An aspartate set among the hydrophobic side chains of a helix was the most distinctive residue of this site on hydroxymyristoyl-ACP dehydratase from an unclassified Brevundimonas. The binder was an antibody Fv. All structures and outcomes here were computed rather than measured, with each edit's effect inferred from how a model judged the predicted interface.

Target: MKPALSVPLDHPALPGHFPGNPLVPGVMILDLLADDWRELSPDRPLRGIRKAKFQRMLAPGEKLSVEWAEIRDDKVSFRAFVGDEILATGQFALA

Starting design: VH: EVKLVESGGGLVKPGGSLKLSCAASGFTFSKYNMSWVRQSPEKRLEWVAEVFKSPGLLYYPDTVTGRFTISRDNAKNILYLEMSSLRSEDTAMYYCTRMGYDFRTGKLTAYWGQGTLVTVSA VL: DILLTQSPASLSASVGETVTITCRASENVFSALAWYQQKQGKSPQLLVYNANSLAEGVPSRFSGSGSDTQFSLKINTLQPEDFGTYYCQHYLNLPATFGGGTKLEIK

Here is the predicted structure of the unmutated complex.
């Protein structure tokens, strides 16, 4: 079993404090993950999203990290975390 | 002022094709994800395609996968929906939408165009 | 896909009354739920997001409540401009889905 690389996702668009109980929409989290993939693997462009499931909400200012699995069948799976807590799982299609 | 104007709807026979356009203005188009939402004659709403600001990133639900293609022209500020193998159940008002989340305020905004009608009938 | 079930499908009410519309999700959507108003001949307009936050420009007689799988939209002191159809929508997973709508008619 080969573990996926765990890459912390520090994104400057997730700064500071939000008032109340704000929610970061799932599509915005997918944008952040896509940015991370593009920096990590610029020679393998994304083609689309296959699936995404969210296990919790992301609060503004929380630090998101991601594990990318090995590429298989022109797809790459991810697991996104806040600390040790899983936030989302899903899969991108590659061009 | 954010403005979205759809066009390209019309009457088409089953199995036919149609291409919708949405002219966008009043915002920096390339910085936003854009979507198509349709409303059936029974008034049911369905999200049918999304193109992300991230280059090449698309999403389709299973109901339209393989038949619909969303695309964007960031130079012209136009969102497209190419529809093929059309069926009677694709009859709907098609809306161009932009949903946005502002990290600083925590506000969600939603902009909809006026819609363009697609009728698929023998 | 997450199924949203709205209740009731339609109701009639008079100006000045208070009404409540409910939305039940088949899976936990936490607070990732919005409400839209659609007036006849118009496109939907956002009323509530994050379950209980009013969109900009929305009168305070509207309020959203609930979390997880059970949500409500309350309209206090109905005005003539409030008649139309109301939809809930989740935006947690892909695809985002809508409820079947609730038609609010003048009595």

Numbering is sequential along each chain. Binder residues carry VH or VL, and unprefixed residues belong to the target.

Initially, VH N33 and VH K53 met that aspartate, D31. CDR-H2 also lay along the strand around I49, CDR-H3 covered V24 and M28, and VL reached K53 through M57. Each step edited the reference, meaning the best design so far.

## Step 1: VL L92F

VL L92, in CDR-L3, rested against F54 and M57. Phenylalanine was predicted to strengthen binding and entered the reference. The ring kept those contacts and added Q55 and R56, probably covering this stretch more fully than leucine could.

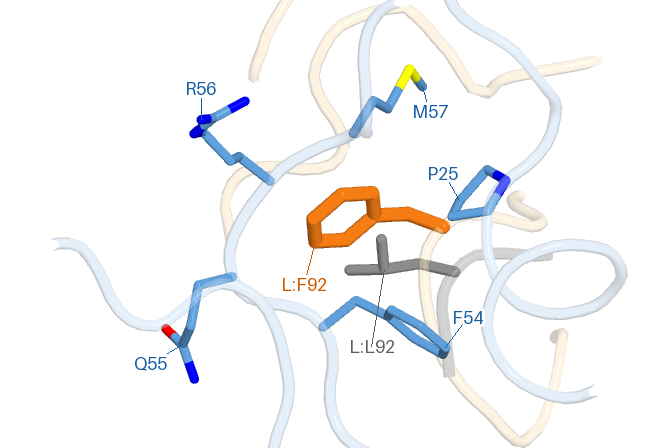
VL L92F beside F54, Q55, R56 and M57, with the old side chain gray, the new one orange and target residues blue. Dashes in these pictures mark polar contacts in a single prediction; only those that persist from model to model count as bonds in the text.

## Step 2: VH F52Y, VH L58W, VL S53N

In CDR-H2, VH F52 touched L30 and I49, and VH L58 paired backbones with I49. VL S53 had no steady contact. The model made this variant more likely to bind, and it became the reference. The tyrosine retained its position's contacts, while the tryptophan added packing against R47 and G48. That may have helped, though no edit was isolated.

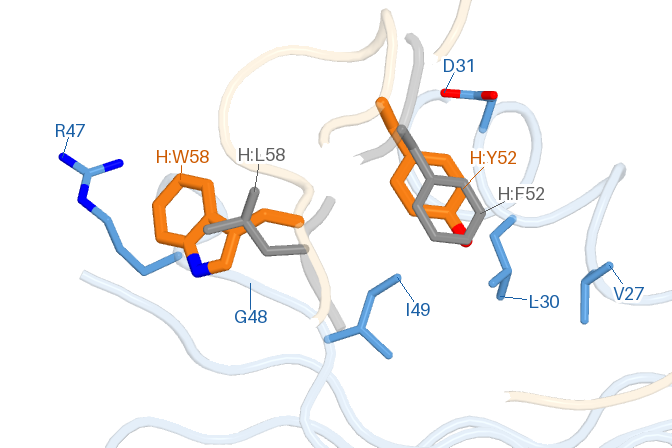
VH F52Y and VH L58W near L30, R47, G48 and I49.

## Step 3: VH Y59L

VH Y59 lay against I49. Leucine was predicted to weaken binding, so tyrosine stayed. The smaller residue still reached I49, but perhaps supported the surrounding interface less well than a broad ring.

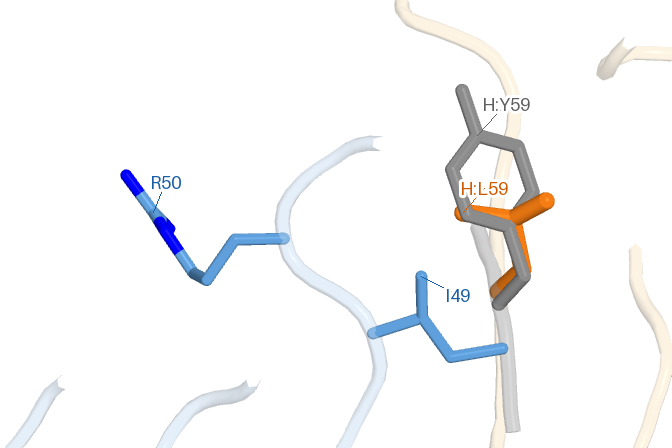
VH Y59L beside I49 and R50.

## Step 4: VH P55T, VH G100K, VL F30Y

The VH P55 backbone hydrogen-bonded to R38, VH G100 had no regular partner, and VL F30, in CDR-L1, covered Q55, R56 and M57. The combination was predicted to be damaging and was dropped. Threonine traded the R38 bond for packing, tyrosine traded Q55 packing for a bond to its backbone, and lysine found no partner. Replacing proline and glycine may also have altered loop shape.

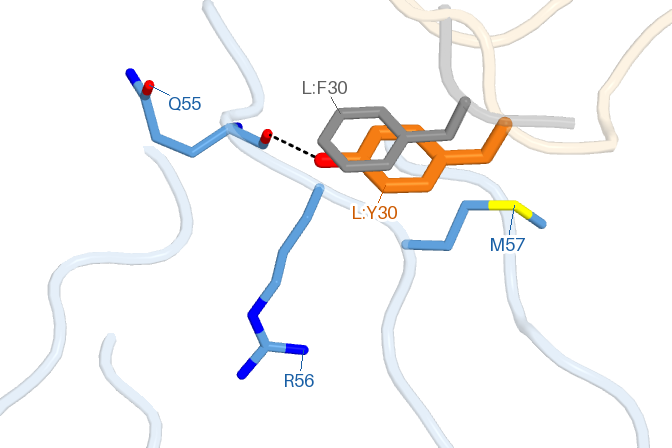
VL F30Y against Q55, R56 and M57.

## Step 5: VH K53S

VH K53 packed against D31 and formed a salt bridge with it. With serine, the design was less likely to bind, by the model, and lysine was retained. Serine made no lasting contact, presumably lacking both the reach and the charge to engage the aspartate.

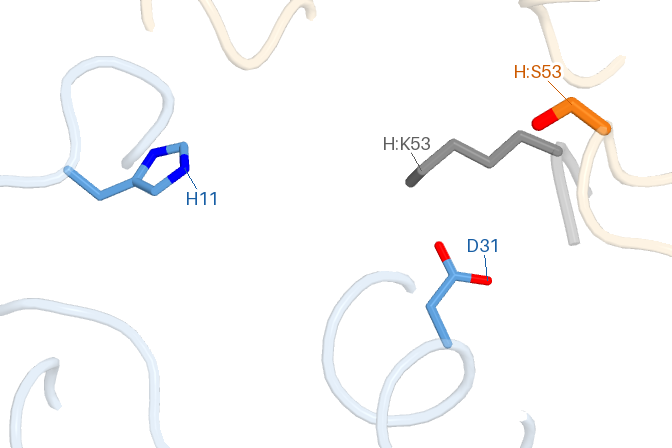
VH K53S with H11 and D31.

## Step 6: VH S54K, VH L57I, VL S31T

The VH S54 backbone bonded to D31, VH L57 nestled among L30, A34, I49 and F92, and VL S31 grazed M57. Predicted binding weakened greatly, and the reference stood. Lysine gained a salt bridge to D35, but the D31 bond vanished. Isoleucine touched only L46 and I49, suggesting that branching near the backbone fitted this hydrophobic patch poorly.

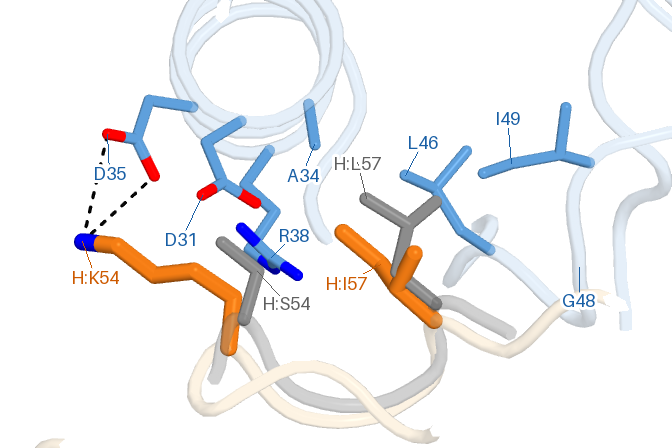
VH L57I and VH S54K near D31, D35, L46 and I49.

## Step 7: VH W58K, VL F92W, VL L94M

VH W58 ran along R47 to I49, VL F92 covered F54 through M57, and VL L94 touched V27. Together the edits were predicted to be severely damaging, and none was kept. The model could not place the antibody confidently, so contacts offered no explanation.

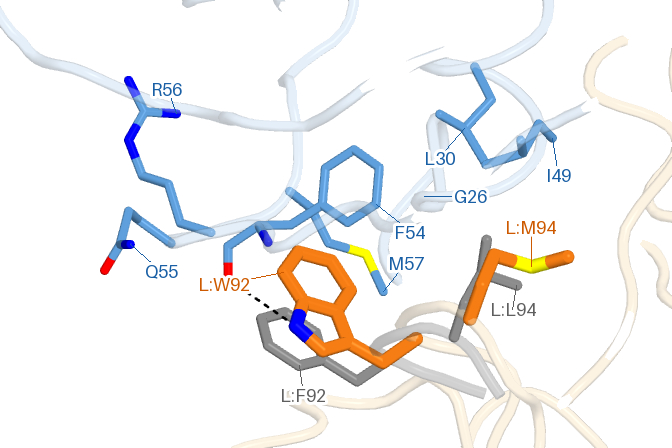
VL F92W and VL L94M with L30, I49, F54 and M57.

## Step 8: VL Y91I, VL F92R, VL L94Q

Within CDR-L3, VL Y91 touched P25, VL F92 spanned F54 through M57, and VL L94 met V27. This variant was far less likely to bind, by the model, and was discarded. No reliable pose emerged. Putting charged and polar groups onto largely hydrophobic partners was one plausible cause.

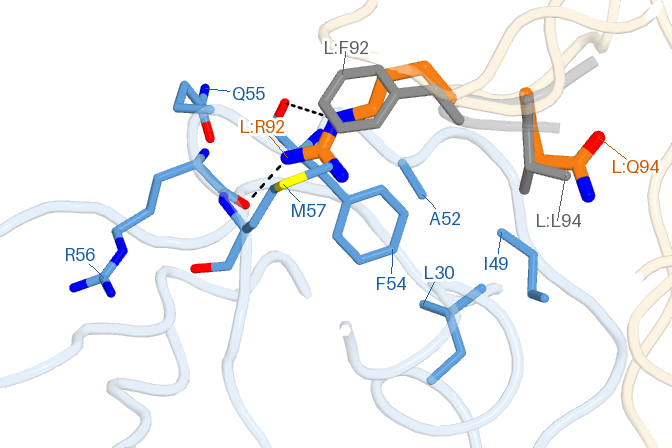
VL F92R and VL L94Q with L30, I49, F54 and R56.

## Step 9: VL N50L

VL N50, in CDR-L2, had no consistent target contact. Leucine was predicted to be tolerated, with essentially no change, and the reference kept asparagine. The new side chain merely brushed M57, probably too lightly to matter.

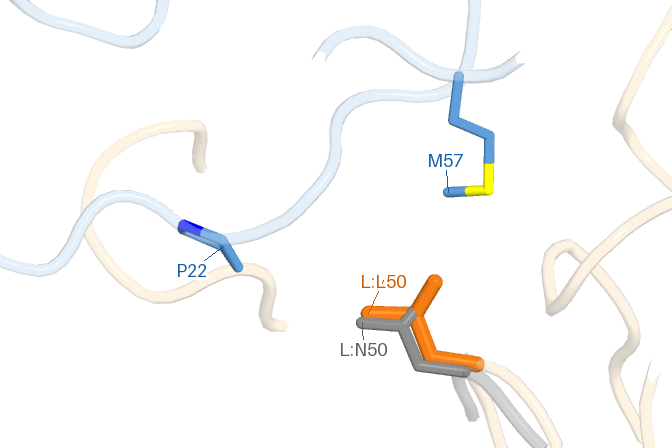
VL N50L near P22 and M57.

## Step 10: VH W58V, VH F103L, VL N93E

VH W58 lay against R47 and G48 and bonded to I49, while VH F103 had no steady contact in this reference. VL N93 touched K53 and F54, bonding to the latter's backbone. The set was predicted to be advantageous and became the reference.

Valine paired backbones with both R47 and I49, leucine settled against V24 and M28, and glutamate added a salt bridge to K53. Valine's preference for strands, a better hydrophobic fit and charge pairing could each have contributed.

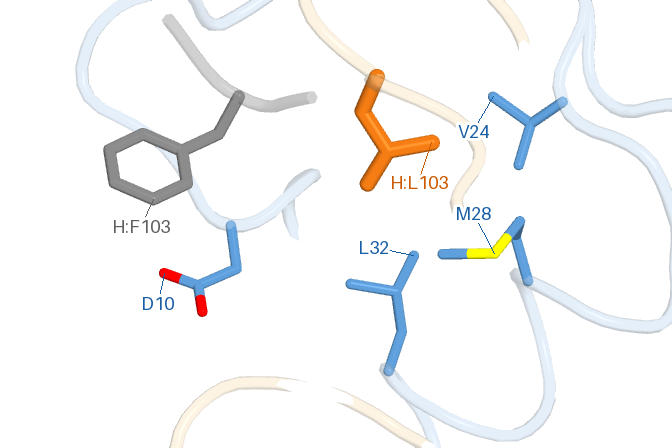
VH F103L near V24 and M28, with the old binder laid onto the new pose.

## Step 11: VH Y52E, VH G56F, VH L57P

VH Y52 contacted D31 and I49, VH G56 skimmed L46 and R47, and VH L57 sat against L46, G48 and F92. The edits were predicted to weaken binding sharply and were rejected. Glutamate put negative charge near D31, proline retained only L46, and phenylalanine hardly reached R47. Repulsion and lost packing were both likely costs.

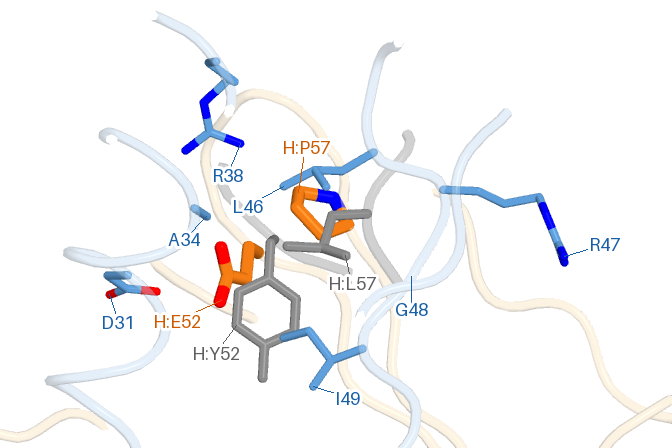
VH L57P and VH Y52E near D31, L46, G48 and I49.

## Step 12: VH G106D, VL F30L, VL Y91E

VH G106 grazed P22, VL F30 covered Q55 through M57, and VL Y91 leaned on P25. By the model, binding became much less likely, leaving the reference unchanged. The antibody shifted, with leucine losing Q55, glutamate losing P25 and aspartate finding no partner. Exchanging aromatic surface for smaller or charged groups probably suited these loops poorly.

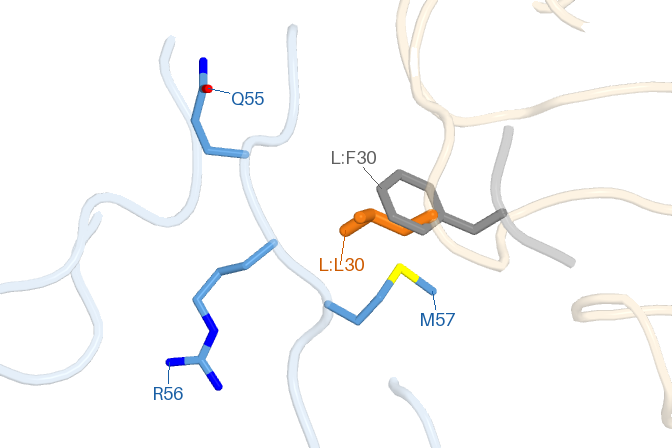
VL F30L beside Q55, R56 and M57.

## Step 13: VH Y52F, VH G106A, VL A32V

VH Y52 met D31 and I49. VH G106 only brushed P22, as VL A32 did P25 and M57. The trio was predicted to be damaging and was set aside. Yet phenylalanine added V27 and L30, alanine packed against P22, and valine against M57. CDR-L3 lost its I49 contact and a backbone bond to V27, so the extra bulk may have displaced it.

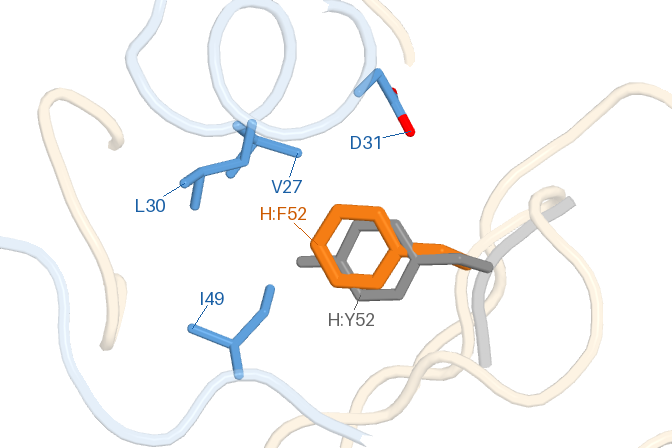
VH Y52F among V27, L30, D31 and I49.

## Step 14: VH V58N, VL F92I, VL E93R

VH V58 paired with R47 and I49. VL F92 made backbone bonds to G26 and V27 and touched F54, R56 and M57, while VL E93 bridged to K53. A large weakening of binding was predicted, and the reference held. The pose was too uncertain to interpret, although arginine near K53 could have replaced attraction with repulsion.

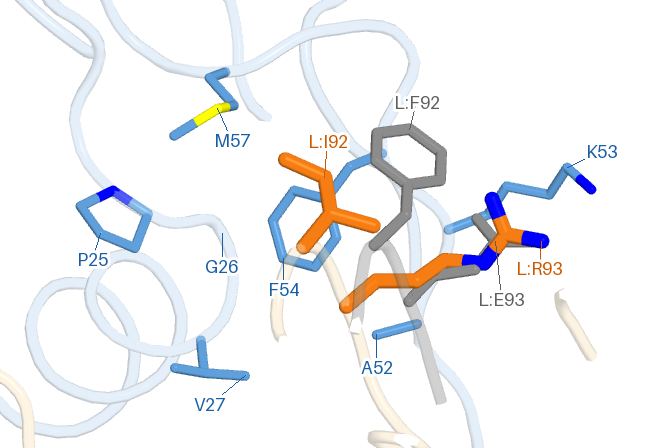
VL F92I and VL E93R with G26, V27, K53, F54 and M57.

## Step 15: VH R104A, VL F30M, VL F92N

VH R104 touched H11, while VL F30 and VL F92 together covered F54 through M57. These edits were predicted to be highly damaging and were not carried forward. In a shifted pose, alanine lost H11, methionine exchanged M57 for F54, and asparagine hydrogen-bonded to the F54 backbone. Those bonds apparently could not make up for the lost packing.

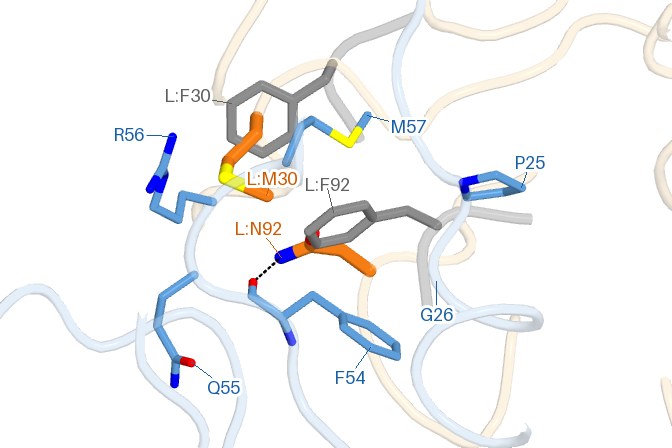
VL F92N and VL F30M along F54, Q55, R56 and M57.

## Step 16: VH L103F, VL F92L, VL E93N

VH L103 contacted V24 and M28, VL F92 touched F54, R56 and M57, and VL E93 paired with K53. Restoring their starting residues made the design far less likely to bind, by the model, so the reference remained. The pose moved, and phenylalanine met A13 and M28. Leucine kept only F54 and asparagine lacked the salt bridge, plausibly undoing gains from steps 1 and 10.

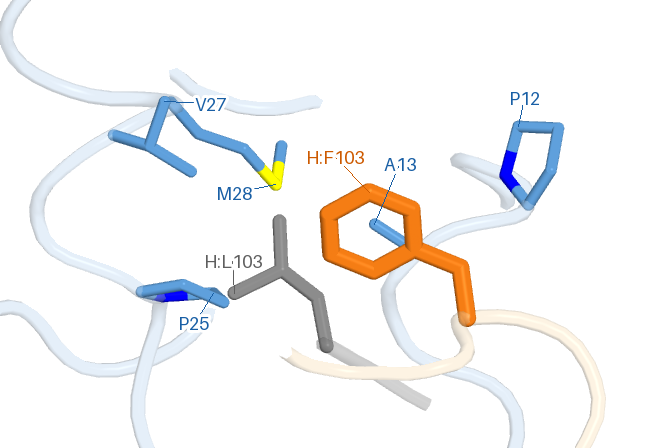
VH L103F near A13 and M28, with the old binder superimposed on the new pose.

## Step 17: VH V58S, VH T105L, VL A32I

VH V58 bonded to R47 and I49, VH T105 skimmed P22, and VL A32 lightly touched P25 and M57. Binding was predicted to weaken substantially, and the edits were dropped. Serine kept only the I49 bond, leucine had no stable contact, and isoleucine pressed against M57. VH Y101 and VL Y91 also lost contacts. Looser strand pairing or crowding, as suspected in step 13, may have been responsible.

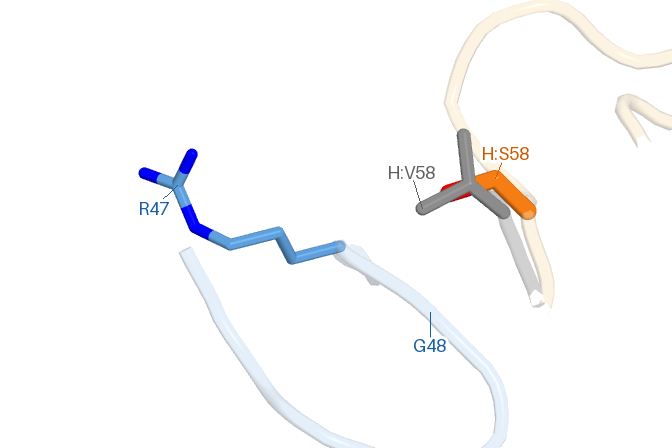
VH V58S beside R47 and G48.

## Step 18: VH G56F, VH Y101H, VL Y91W

VH G56 grazed L46 and R47, and VL Y91 touched P25. VH Y101 bonded to the L23 backbone and lay over P25 and M28. This set was predicted to be strongly damaging and was not adopted. Histidine kept the packing but lost the bond, perhaps through shorter reach. Tryptophan moved to V27, phenylalanine made only glancing contact, and the salt bridge from VH K53 to D31 disappeared.

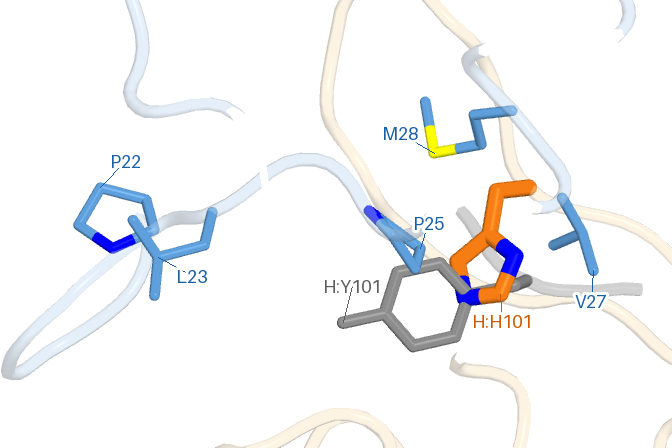
VH Y101H near L23, P25 and M28.

## The final design and what the predictions favored

The best design came from step 10 and carried VH F52Y, VH L58V, VH F103L, VL S53N, VL L92F and VL N93E. By the model it was far more likely to bind than the start, although confidence in its interface was only moderate.

Final design: VH: EVKLVESGGGLVKPGGSLKLSCAASGFTFSKYNMSWVRQSPEKRLEWVAEVYKSPGLVYYPDTVTGRFTISRDNAKNILYLEMSSLRSEDTAMYYCTRMGYDLRTGKLTAYWGQGTLVTVSA VL: DILLTQSPASLSASVGETVTITCRASENVFSALAWYQQKQGKSPQLLVYNANNLAEGVPSRFSGSGSDTQFSLKINTLQPEDFGTYYCQHYFELPATFGGGTKLEIK

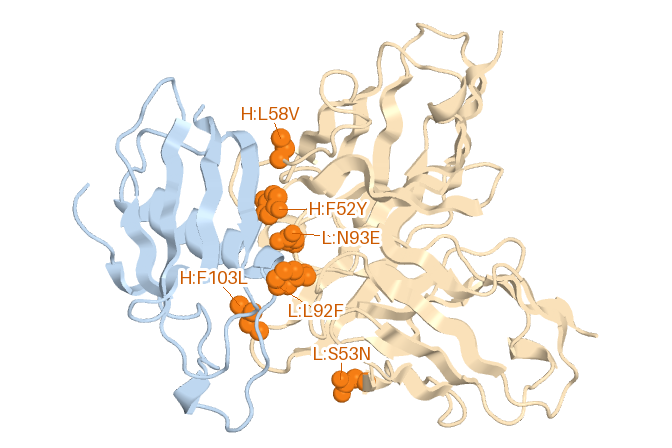
The whole final complex, with the target pale blue, the binder pale orange and side chains that differ from the start as orange spheres.

The predictions favored hydrophobic packing flanked by matched charges. Single edits gave the clearest evidence, supporting phenylalanine at VL 92 against F54 through M57, lysine at VH 53 opposite D31, and tyrosine at VH 59 against I49.

Combined edits suggested, less firmly, glutamate at VL 93 facing K53, valine at VH 58 along the target strand, and leucines at VH 57, VH 103 and VL 94. They also favored aromatic rings at VH 52, VL 30 and VL 91, and a tyrosine at VH 101 to reach the L23 backbone.

The predictions disfavored combinations that put an acid beside D31, a base beside K53, polar groups on hydrophobic patches, or extra bulk at VL 32 and VH 56. Fit appeared to matter more than size, since sets with tryptophan at VL 91 or VL 92 also fared poorly.